Substitutions in a minibinder against an HNH nuclease domain

A methionine at the very start of the target chain offers its flexible, nonpolar side chain to the binding site, alongside neighbouring tyrosines, lysines and a leucine-bearing loop. The target is an HNH nuclease domain-containing protein from the Terrabacteria group, possibly a single domain of it, and the binder is a helical miniprotein of 77 residues.

Target sequence: MHYYKSLKNKILISDKKRCCYYFTTEANSGIPMTYDHIQLLSKGGKTSFKNLCLACRSCNELKSDYTEAMDPLTGETAPIFNPRTQIWFDNFKWSPDSTKVEGLTAIGRATIVALRMNNAVIVVARRR

Starting binder: DEFDAGFQPFEEDPADVAVLRDLAFNPAMPDDVRFETLEDLAIKWARANGSAGVKFFLYLAKKNGVIDSEMASDLMR

Modelled complex:
């Protein structure tokens, strides 16, 4: 379907070929990128620009159909980071040595745990 | 693919199969209308049967030639 291909191209350009969660490209991480529903079709989410994002395959698989996760600092449920309504640097920062992602908010901390964003197997190139 | 291994948790609905065939083979249907109709059916299956229903519906859409394997995988995400 040409309509869907055009939408994917718009997403790819808008997200600068980066995973919206890891904030890295396939070239730097070695992980293939997918087009991920922020809210799944199974939860009633439509296939639209505001509900699609570029995500690495591992982030997509771990996120699954969840839109919330537990903040390990407070023990309370928080939303998973939404790359279409929220700013990455409001919720995350790179560690001082640029090897890990740190959560600045309940959303950031919950998202890091749910998506295992600090998995040591993945080498992440840092761009700011 | 679990459905290719013979796991089919739901029966095919003949009315849905008829719509899927029309989406696949109707030359007069605009591509955005085809996509919207497919998506509305997927959401109907989601309301009735949750994520397992969407998964099975996308398998039916692929089996009937409406979408390819890449698009079926994308829409499950």
């Amino acid at each position: 379907m040409h309509y869907y291909k055009s939408l994917k191209n718009k997403i790819l350009i808008s997200d600068k070929k980066r995973c919206c969660y890891y904030f890295t490209t396939e070239a730097n991480s070695g992980i293939p990128m997918t087009y991920d529903h922020i809210q799944l079709l199974s939860k009633g989410g439509k296939t639209s620009f505001k509900n699609l994002c570029l995500a690495c395959r591992s982030c997509n698989e771990l996120k699954s159909d969840y839109t919330e996760a537990m903040d390990p600092l407070t023990g309370e449920t928080a939303p998973i980071f939404n790359p279409r309504t929220q700013i990455w640097f409001d919720n995350f920062k790179w560690s001082p040595d640029s090897t890990k992602v740190e959560g600045l908010t309940a959303i950031g901390r919950a998202t890091i745990v749910a998506l295992r964003m600090n998995n040591a197997v993945i080498v992440v190139a840092r761009r700011r | 693919d679990e459905f290719d291994a013979g796991f089919q948790p739901f029966e095919e609905d003949p009315a849905d199969v008829a719509v899927l065939r029309d989406l696949a083979f109707n030359p007069a249907m605009p591509d955005d209308v085809r996509f919207e109709t497919l998506e509305d059916l997927a959401i109907k299956w989601a309301r009735a049967n949750g994520s397992a229903g969407v998964k099975f519906f996308l398998y039916l859409a692929k089996k009937n030639g409406v979408i390819d394997s890449e698009m079926a995988s994308d829409l499950m995400r």

Every structure and outcome here reflects a computer prediction of the interface rather than a laboratory measurement. Each trial alters the working design, meaning the best variant so far, and is compared with it.

1. Binder Arg34, in helix 2, rests against target Met1. What does Arg34Lys do? Result: It is predicted to boost binding greatly and enters the working design. The lysine keeps the positive charge but only grazes Met1, so the contacts do not explain the gain.

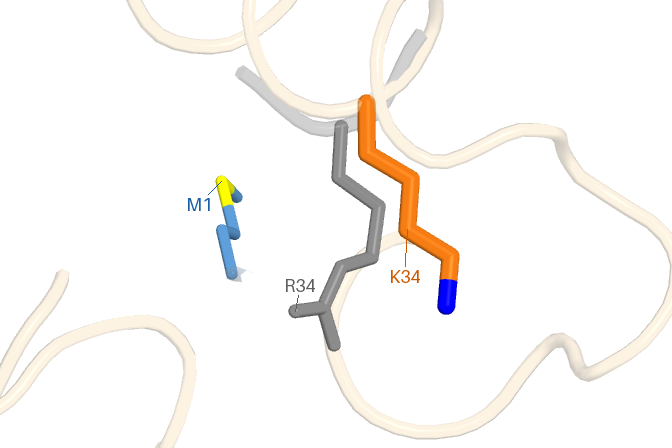
Arg34Lys beside target Met1, with the old side chain gray, the new one orange and the target blue. Throughout, dashed lines are the polar contacts of just the one model drawn; the text follows the consensus of the predictions, so the two can differ.

2. Binder Glu39, in helix 2, lies against target Leu41, Lys46 and Thr47, hydrogen bonding to the threonine's backbone and side chain. How does Glu39Arg fare? Result: The variant ranks far lower and is dropped. It has no reliable modelled placement, perhaps because a long, positive side chain fits poorly beside Lys46.

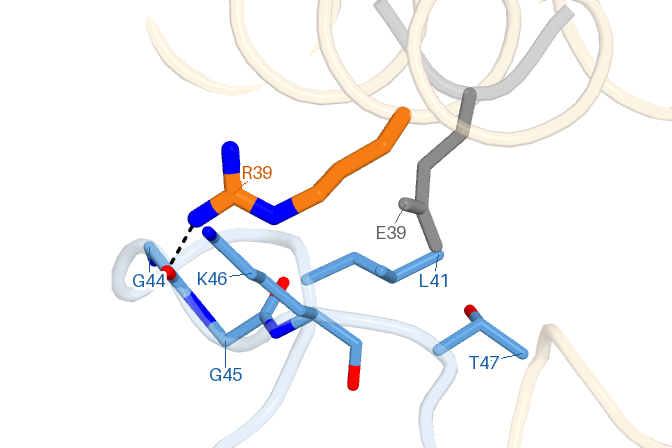
Glu39Arg with target Leu41, Lys46 and Thr47.

3. What happens with Leu75Gly, which replaces a helix 4 leucine that touches target Leu41? Result: Predicted binding diminishes sharply, and Leu75 stays. No dependable complex emerges. Glycine removes a nonpolar side chain and tends to loosen helices, and either effect could be responsible.

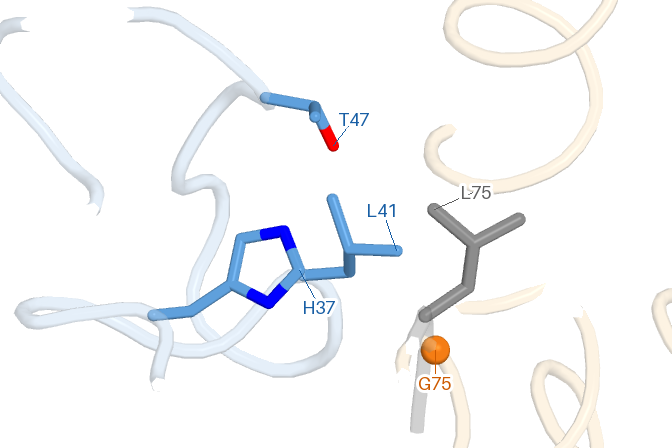
Leu75Gly with target His37, Leu41 and Thr47.

4. Glu39Asp shortens the binder acid that contacts target Leu41, Lys46 and Thr47. How does it compare? Result: The two rank about equally, and the working design keeps Glu39. Aspartate preserves the hydrogen bonds to Thr47 but loses Leu41 and Lys46. Binder Ile43 picks up target Leu41 and Gly44, which may compensate.

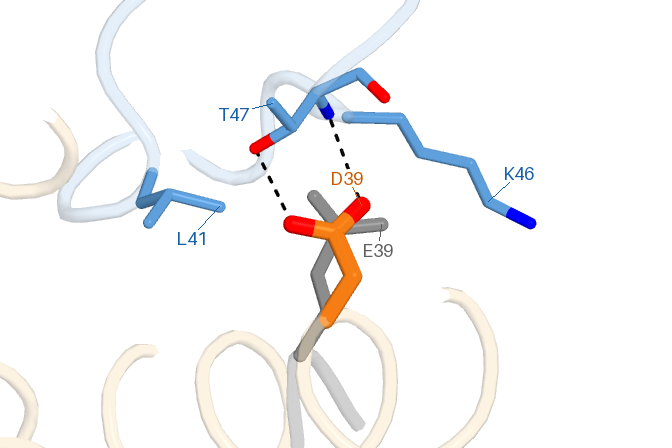
Glu39Asp with target Leu41, Lys46 and Thr47.

5. Binder Met71, in helix 4, sits against target Met1 and Tyr4. What is the effect of Met71Asp? Result: The variant is superior by the score and becomes the working design. Asp71 touches target Tyr4 and forms salt bridges with target Lys5 and Lys8. Pairing with these lysines plausibly outweighs the loss of binder Glu70's bridge to Lys8 and binder Asp74's hydrogen bond to Tyr4.

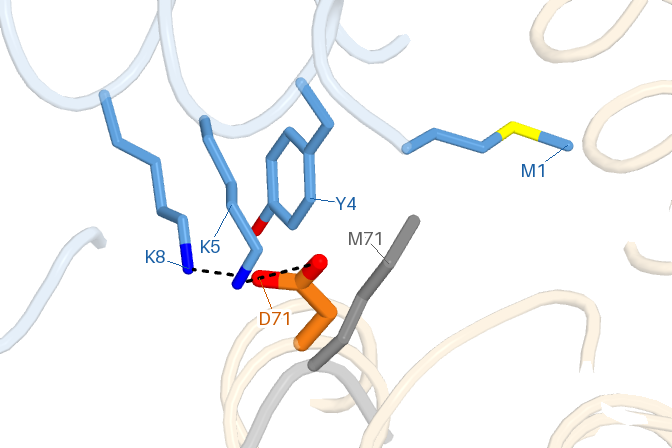
Met71Asp with target Met1, Tyr4, Lys5 and Lys8.

6. Binder Ala42, in helix 2, just brushes target Leu41. Where does Ala42Glu rank? Result: It ranks far lower and is set aside. The binder docks differently, with Glu42 lying against target Tyr3 and Tyr4 and hydrogen bonding to their backbone. The shift suggests that the original arrangement cannot accommodate a larger, charged group near Leu41.

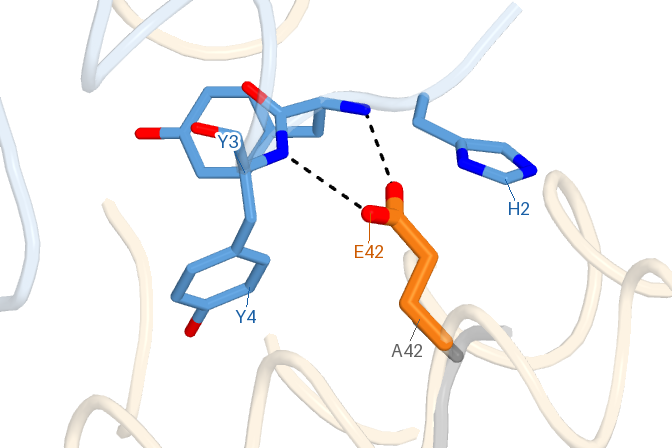
Ala42Glu with target His2, Tyr3 and Tyr4, the old binder overlaid on the new pose.

7. Binder Asp74, in helix 4, contacts target Tyr4 and forms a salt bridge with target Lys8. What follows from Asp74Glu? Result: It is predicted to diminish binding greatly, so Asp74 remains. The binder cannot be placed with confidence. Since the charge is unchanged, the extra length is the likely difficulty.

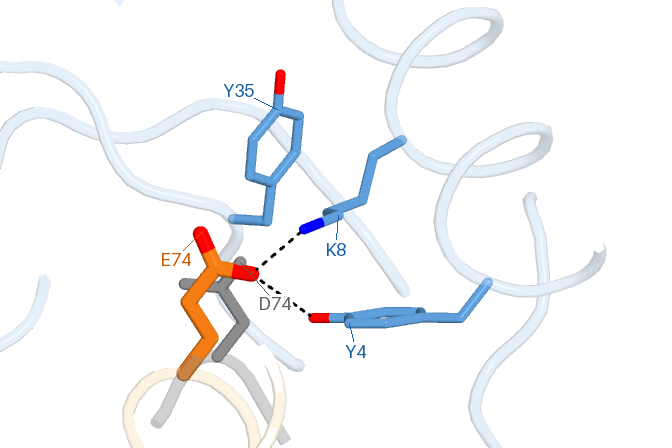
Asp74Glu with target Tyr4, Lys8 and Tyr35.

8. The binder's terminal Arg77 touches target Thr34 and Asn60, shares a backbone hydrogen bond with target His37 and sits near the like charge of target Arg57. How does Arg77Glu fare? Result: It is inferior by the score and is not kept. Glu77 retains the backbone bond and hydrogen bonds to Asn60, but leaves Thr34. The arginine's packing may be worth more than relief from charge repulsion.

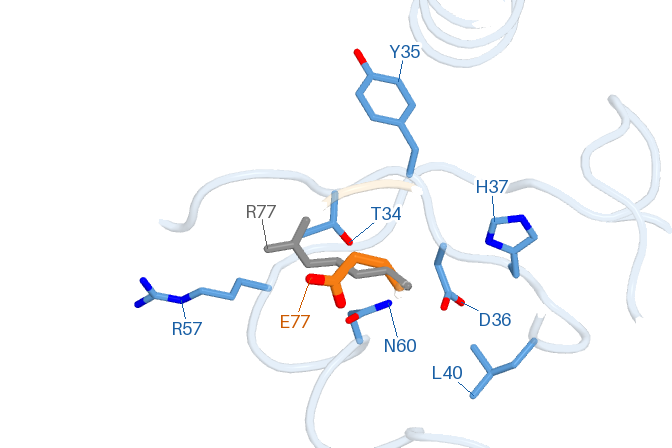
Arg77Glu with target Thr34, His37, Arg57 and Asn60.

9. Binder Glu39 still meets target Leu41, Lys46 and Thr47. What does Glu39Asp do now that the binder carries Asp71? Result: This time it ranks far lower, and Glu39 stays. There is no trustworthy pose to explain why, but the contrast with trial 4 suggests that tolerance for a substitution can depend on the rest of the binder.

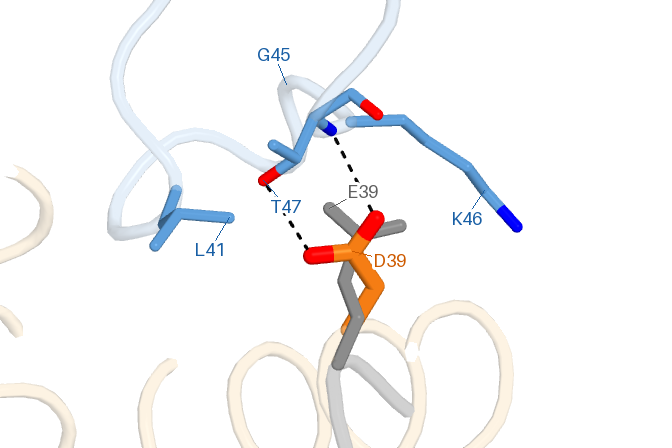
Glu39Asp with target Leu41, Gly45, Lys46 and Thr47.

10. Binder Ala42 lightly touches target Leu41, while binder Val66, in a loop, grazes target Met1. What comes of pairing Ala42Trp with Val66Leu? Result: The pair is far inferior by the score and is discarded. No convincing complex is modelled. Crowding by tryptophan would agree with trial 6, although neither substitution is tested alone.

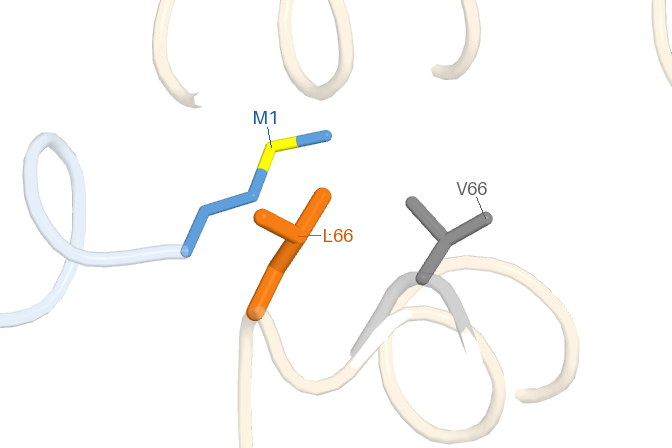
Val66Leu beside target Met1, the variant overlaid on the earlier design's pose.

11. Glu39Asp alters the binder's contact with target Leu41, Lys46 and Thr47, and Asp74Glu its contact with target Tyr4 and Lys8. How do they fare together? Result: Predicted binding diminishes steeply, and neither is adopted. The binder's position is uncertain, as with each separate substitution in this working design, so shortening one acid apparently does not offset lengthening the other.

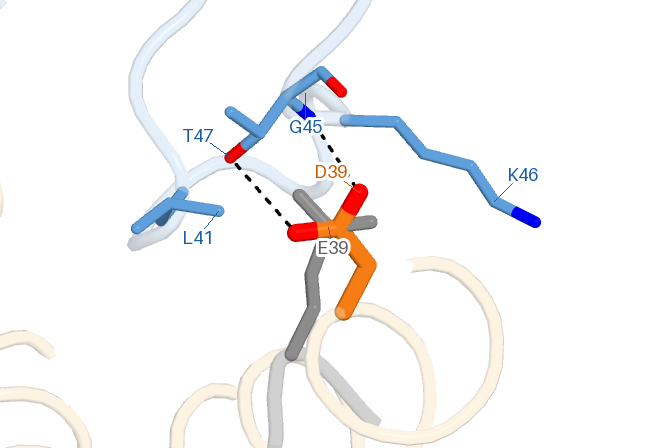
Glu39Asp, one of the paired substitutions, with target Leu41, Lys46 and Thr47.

12. Binder Phe25, in helix 1, makes no lasting contact with the target. What does Phe25Thr do? Result: The ranking is essentially unchanged, and Phe25 is retained. Threonine also stays clear of the target, which probably explains the indifference, although binder Arg77 gains a hydrogen bond to target Asn60.

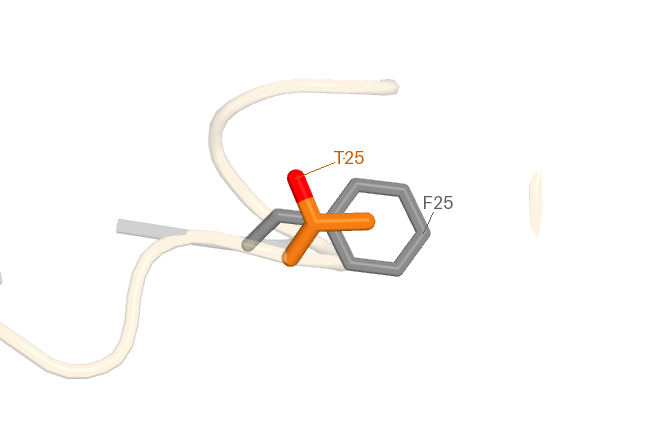
Phe25Thr, with no target residue near enough to draw.

13. Binder Asp40, in helix 2, forms a salt bridge with target Lys46. How does Asp40Lys compare? Result: It is about level by the score, and the working design keeps Asp40. Lys40 has no persistent target contact. The bridge therefore seems to contribute little, as is common for ion pairs exposed to water.

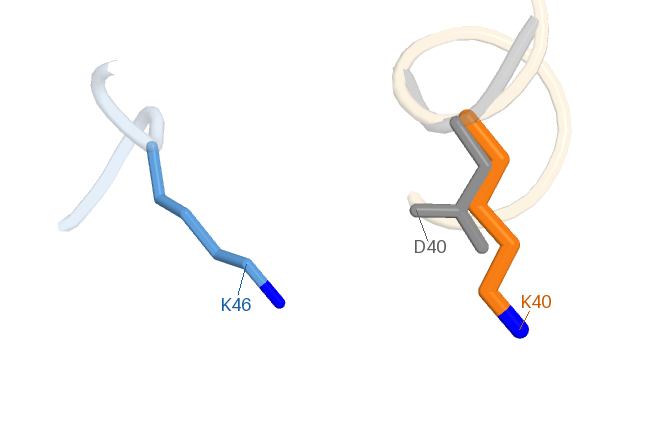
Asp40Lys with target Lys46.

14. Binder Phe7, in a loop, has no stable target contact, whereas binder Glu39 engages target Leu41, Lys46 and Thr47. What happens with Phe7Val plus Glu39Thr? Result: The variant ranks higher, and both substitutions join the working design. Val7 stays off the target and Thr39 only skims Leu41 and Thr47. Binder Leu75 now reaches Thr47, while binder Asp40 and Ile43 lose Lys46. A compact, neutral residue at 39 may make room for Leu75, but neither substitution can be credited separately.

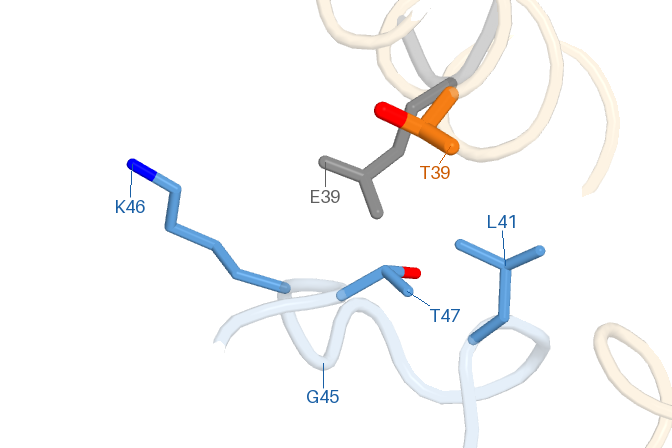
Glu39Thr with target Leu41, Gly45, Lys46 and Thr47.

15. Binder Phe35, in helix 2, nestles among target Met1, Tyr3, Tyr4 and Thr47, and binder Asp74 meets target Tyr4 and Lys8. What is the effect of Phe35Tyr with Asp74Phe? Result: They are predicted to diminish binding greatly and are dropped. Phe74 spreads onto target Tyr35, His37, Thr47 and Leu52 but cannot form the salt bridge to Lys8, which pairs with binder Glu70 instead. Tyr35 of the binder keeps only Tyr3 and Tyr4, and binder Lys34 and Leu38 also let go of Met1. These losses probably outweigh the broad new contact.

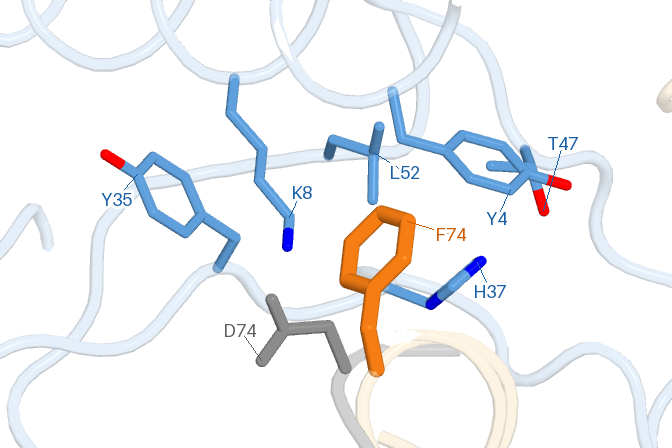
Asp74Phe with target Tyr4, Lys8, Tyr35, His37, Thr47 and Leu52.

16. Binder Leu38, in helix 2, leans on target Met1, and binder Val54, in helix 3, on target Ser42. Where does Leu38Gln with Val54Tyr rank? Result: It ranks far lower, leaving the working design as it is. The prediction settles on no clear arrangement. A polar group beside Met1, a bulky ring beside Ser42, or both could be the cause.

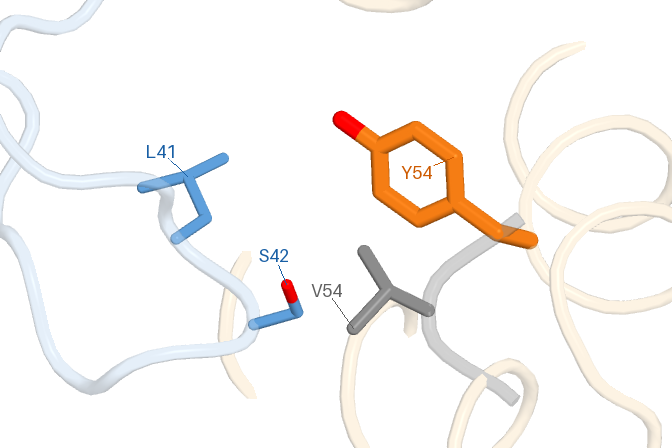
Val54Tyr with target Leu41 and Ser42.

17. Binder Ile43, in helix 2, covers target Leu41 and Gly44, while binder Ser51, in helix 3, just reaches target Ser42. How do Ile43Ser and Ser51Asn fare? Result: The combination is inferior by the score and is not kept. Asn51 hydrogen bonds to Ser42, but Ser43 hardly meets Leu41, and binder Ala42 no longer presses against it. The added bond seemingly fails to repay the lost nonpolar contact, though the two effects are not separated.

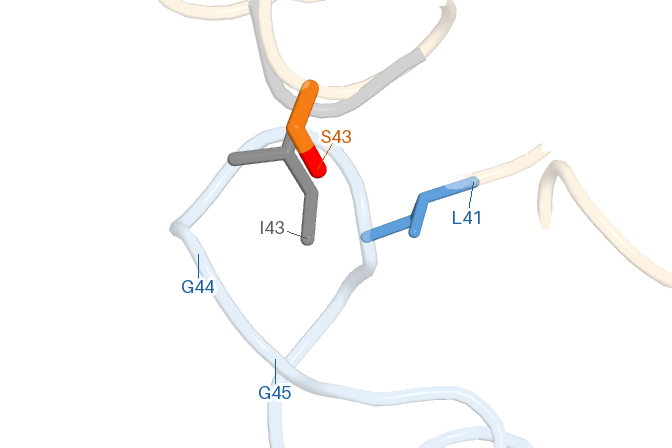
Ile43Ser with target Leu41, Gly44 and Gly45.

The best design overall is that of trial 14, carrying Phe7Val, Arg34Lys, Glu39Thr and Met71Asp. It ranks far higher than the start, and its interface is predicted with confidence.

Final binder: DEFDAGVQPFEEDPADVAVLRDLAFNPAMPDDVKFETLTDLAIKWARANGSAGVKFFLYLAKKNGVIDSEDASDLMR

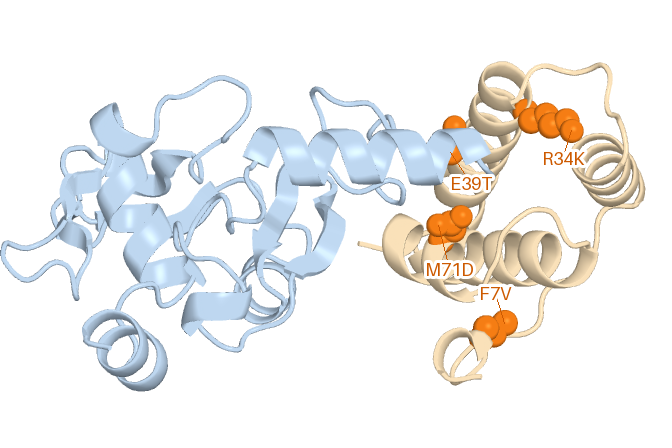
The whole final complex, with the target pale blue, the binder pale orange and side chains that differ from the start as orange spheres.

The predictions favor a binder with nonpolar cover over two target patches. Binder Phe35 and Leu38 gather around target Met1, with Phe35 also reaching target Tyr3, Tyr4 and Thr47, while binder Ala42, Ile43 and Leu75 cover target Leu41. Of these, single substitutions support a small residue at 42 and leucine over glycine at 75; the evidence for the others comes from paired changes.

Beside those patches, the predictions favor short acids at binder positions 71 and 74, the first pairing with target Lys5 and both with target Lys8. Lysine is preferred to arginine at binder position 34, and arginine to glutamate at 77. Threonine serves at 39, at least alongside Val7, so an acid is not essential there. Binder positions 25 and 40 tolerate the substitutions tried.

The changes to avoid, by these predictions, are arginine at binder position 39, aspartate there once Asp71 is present, larger side chains at 42 or 74, and any trade that uncovers target Met1 or Leu41 for contacts elsewhere.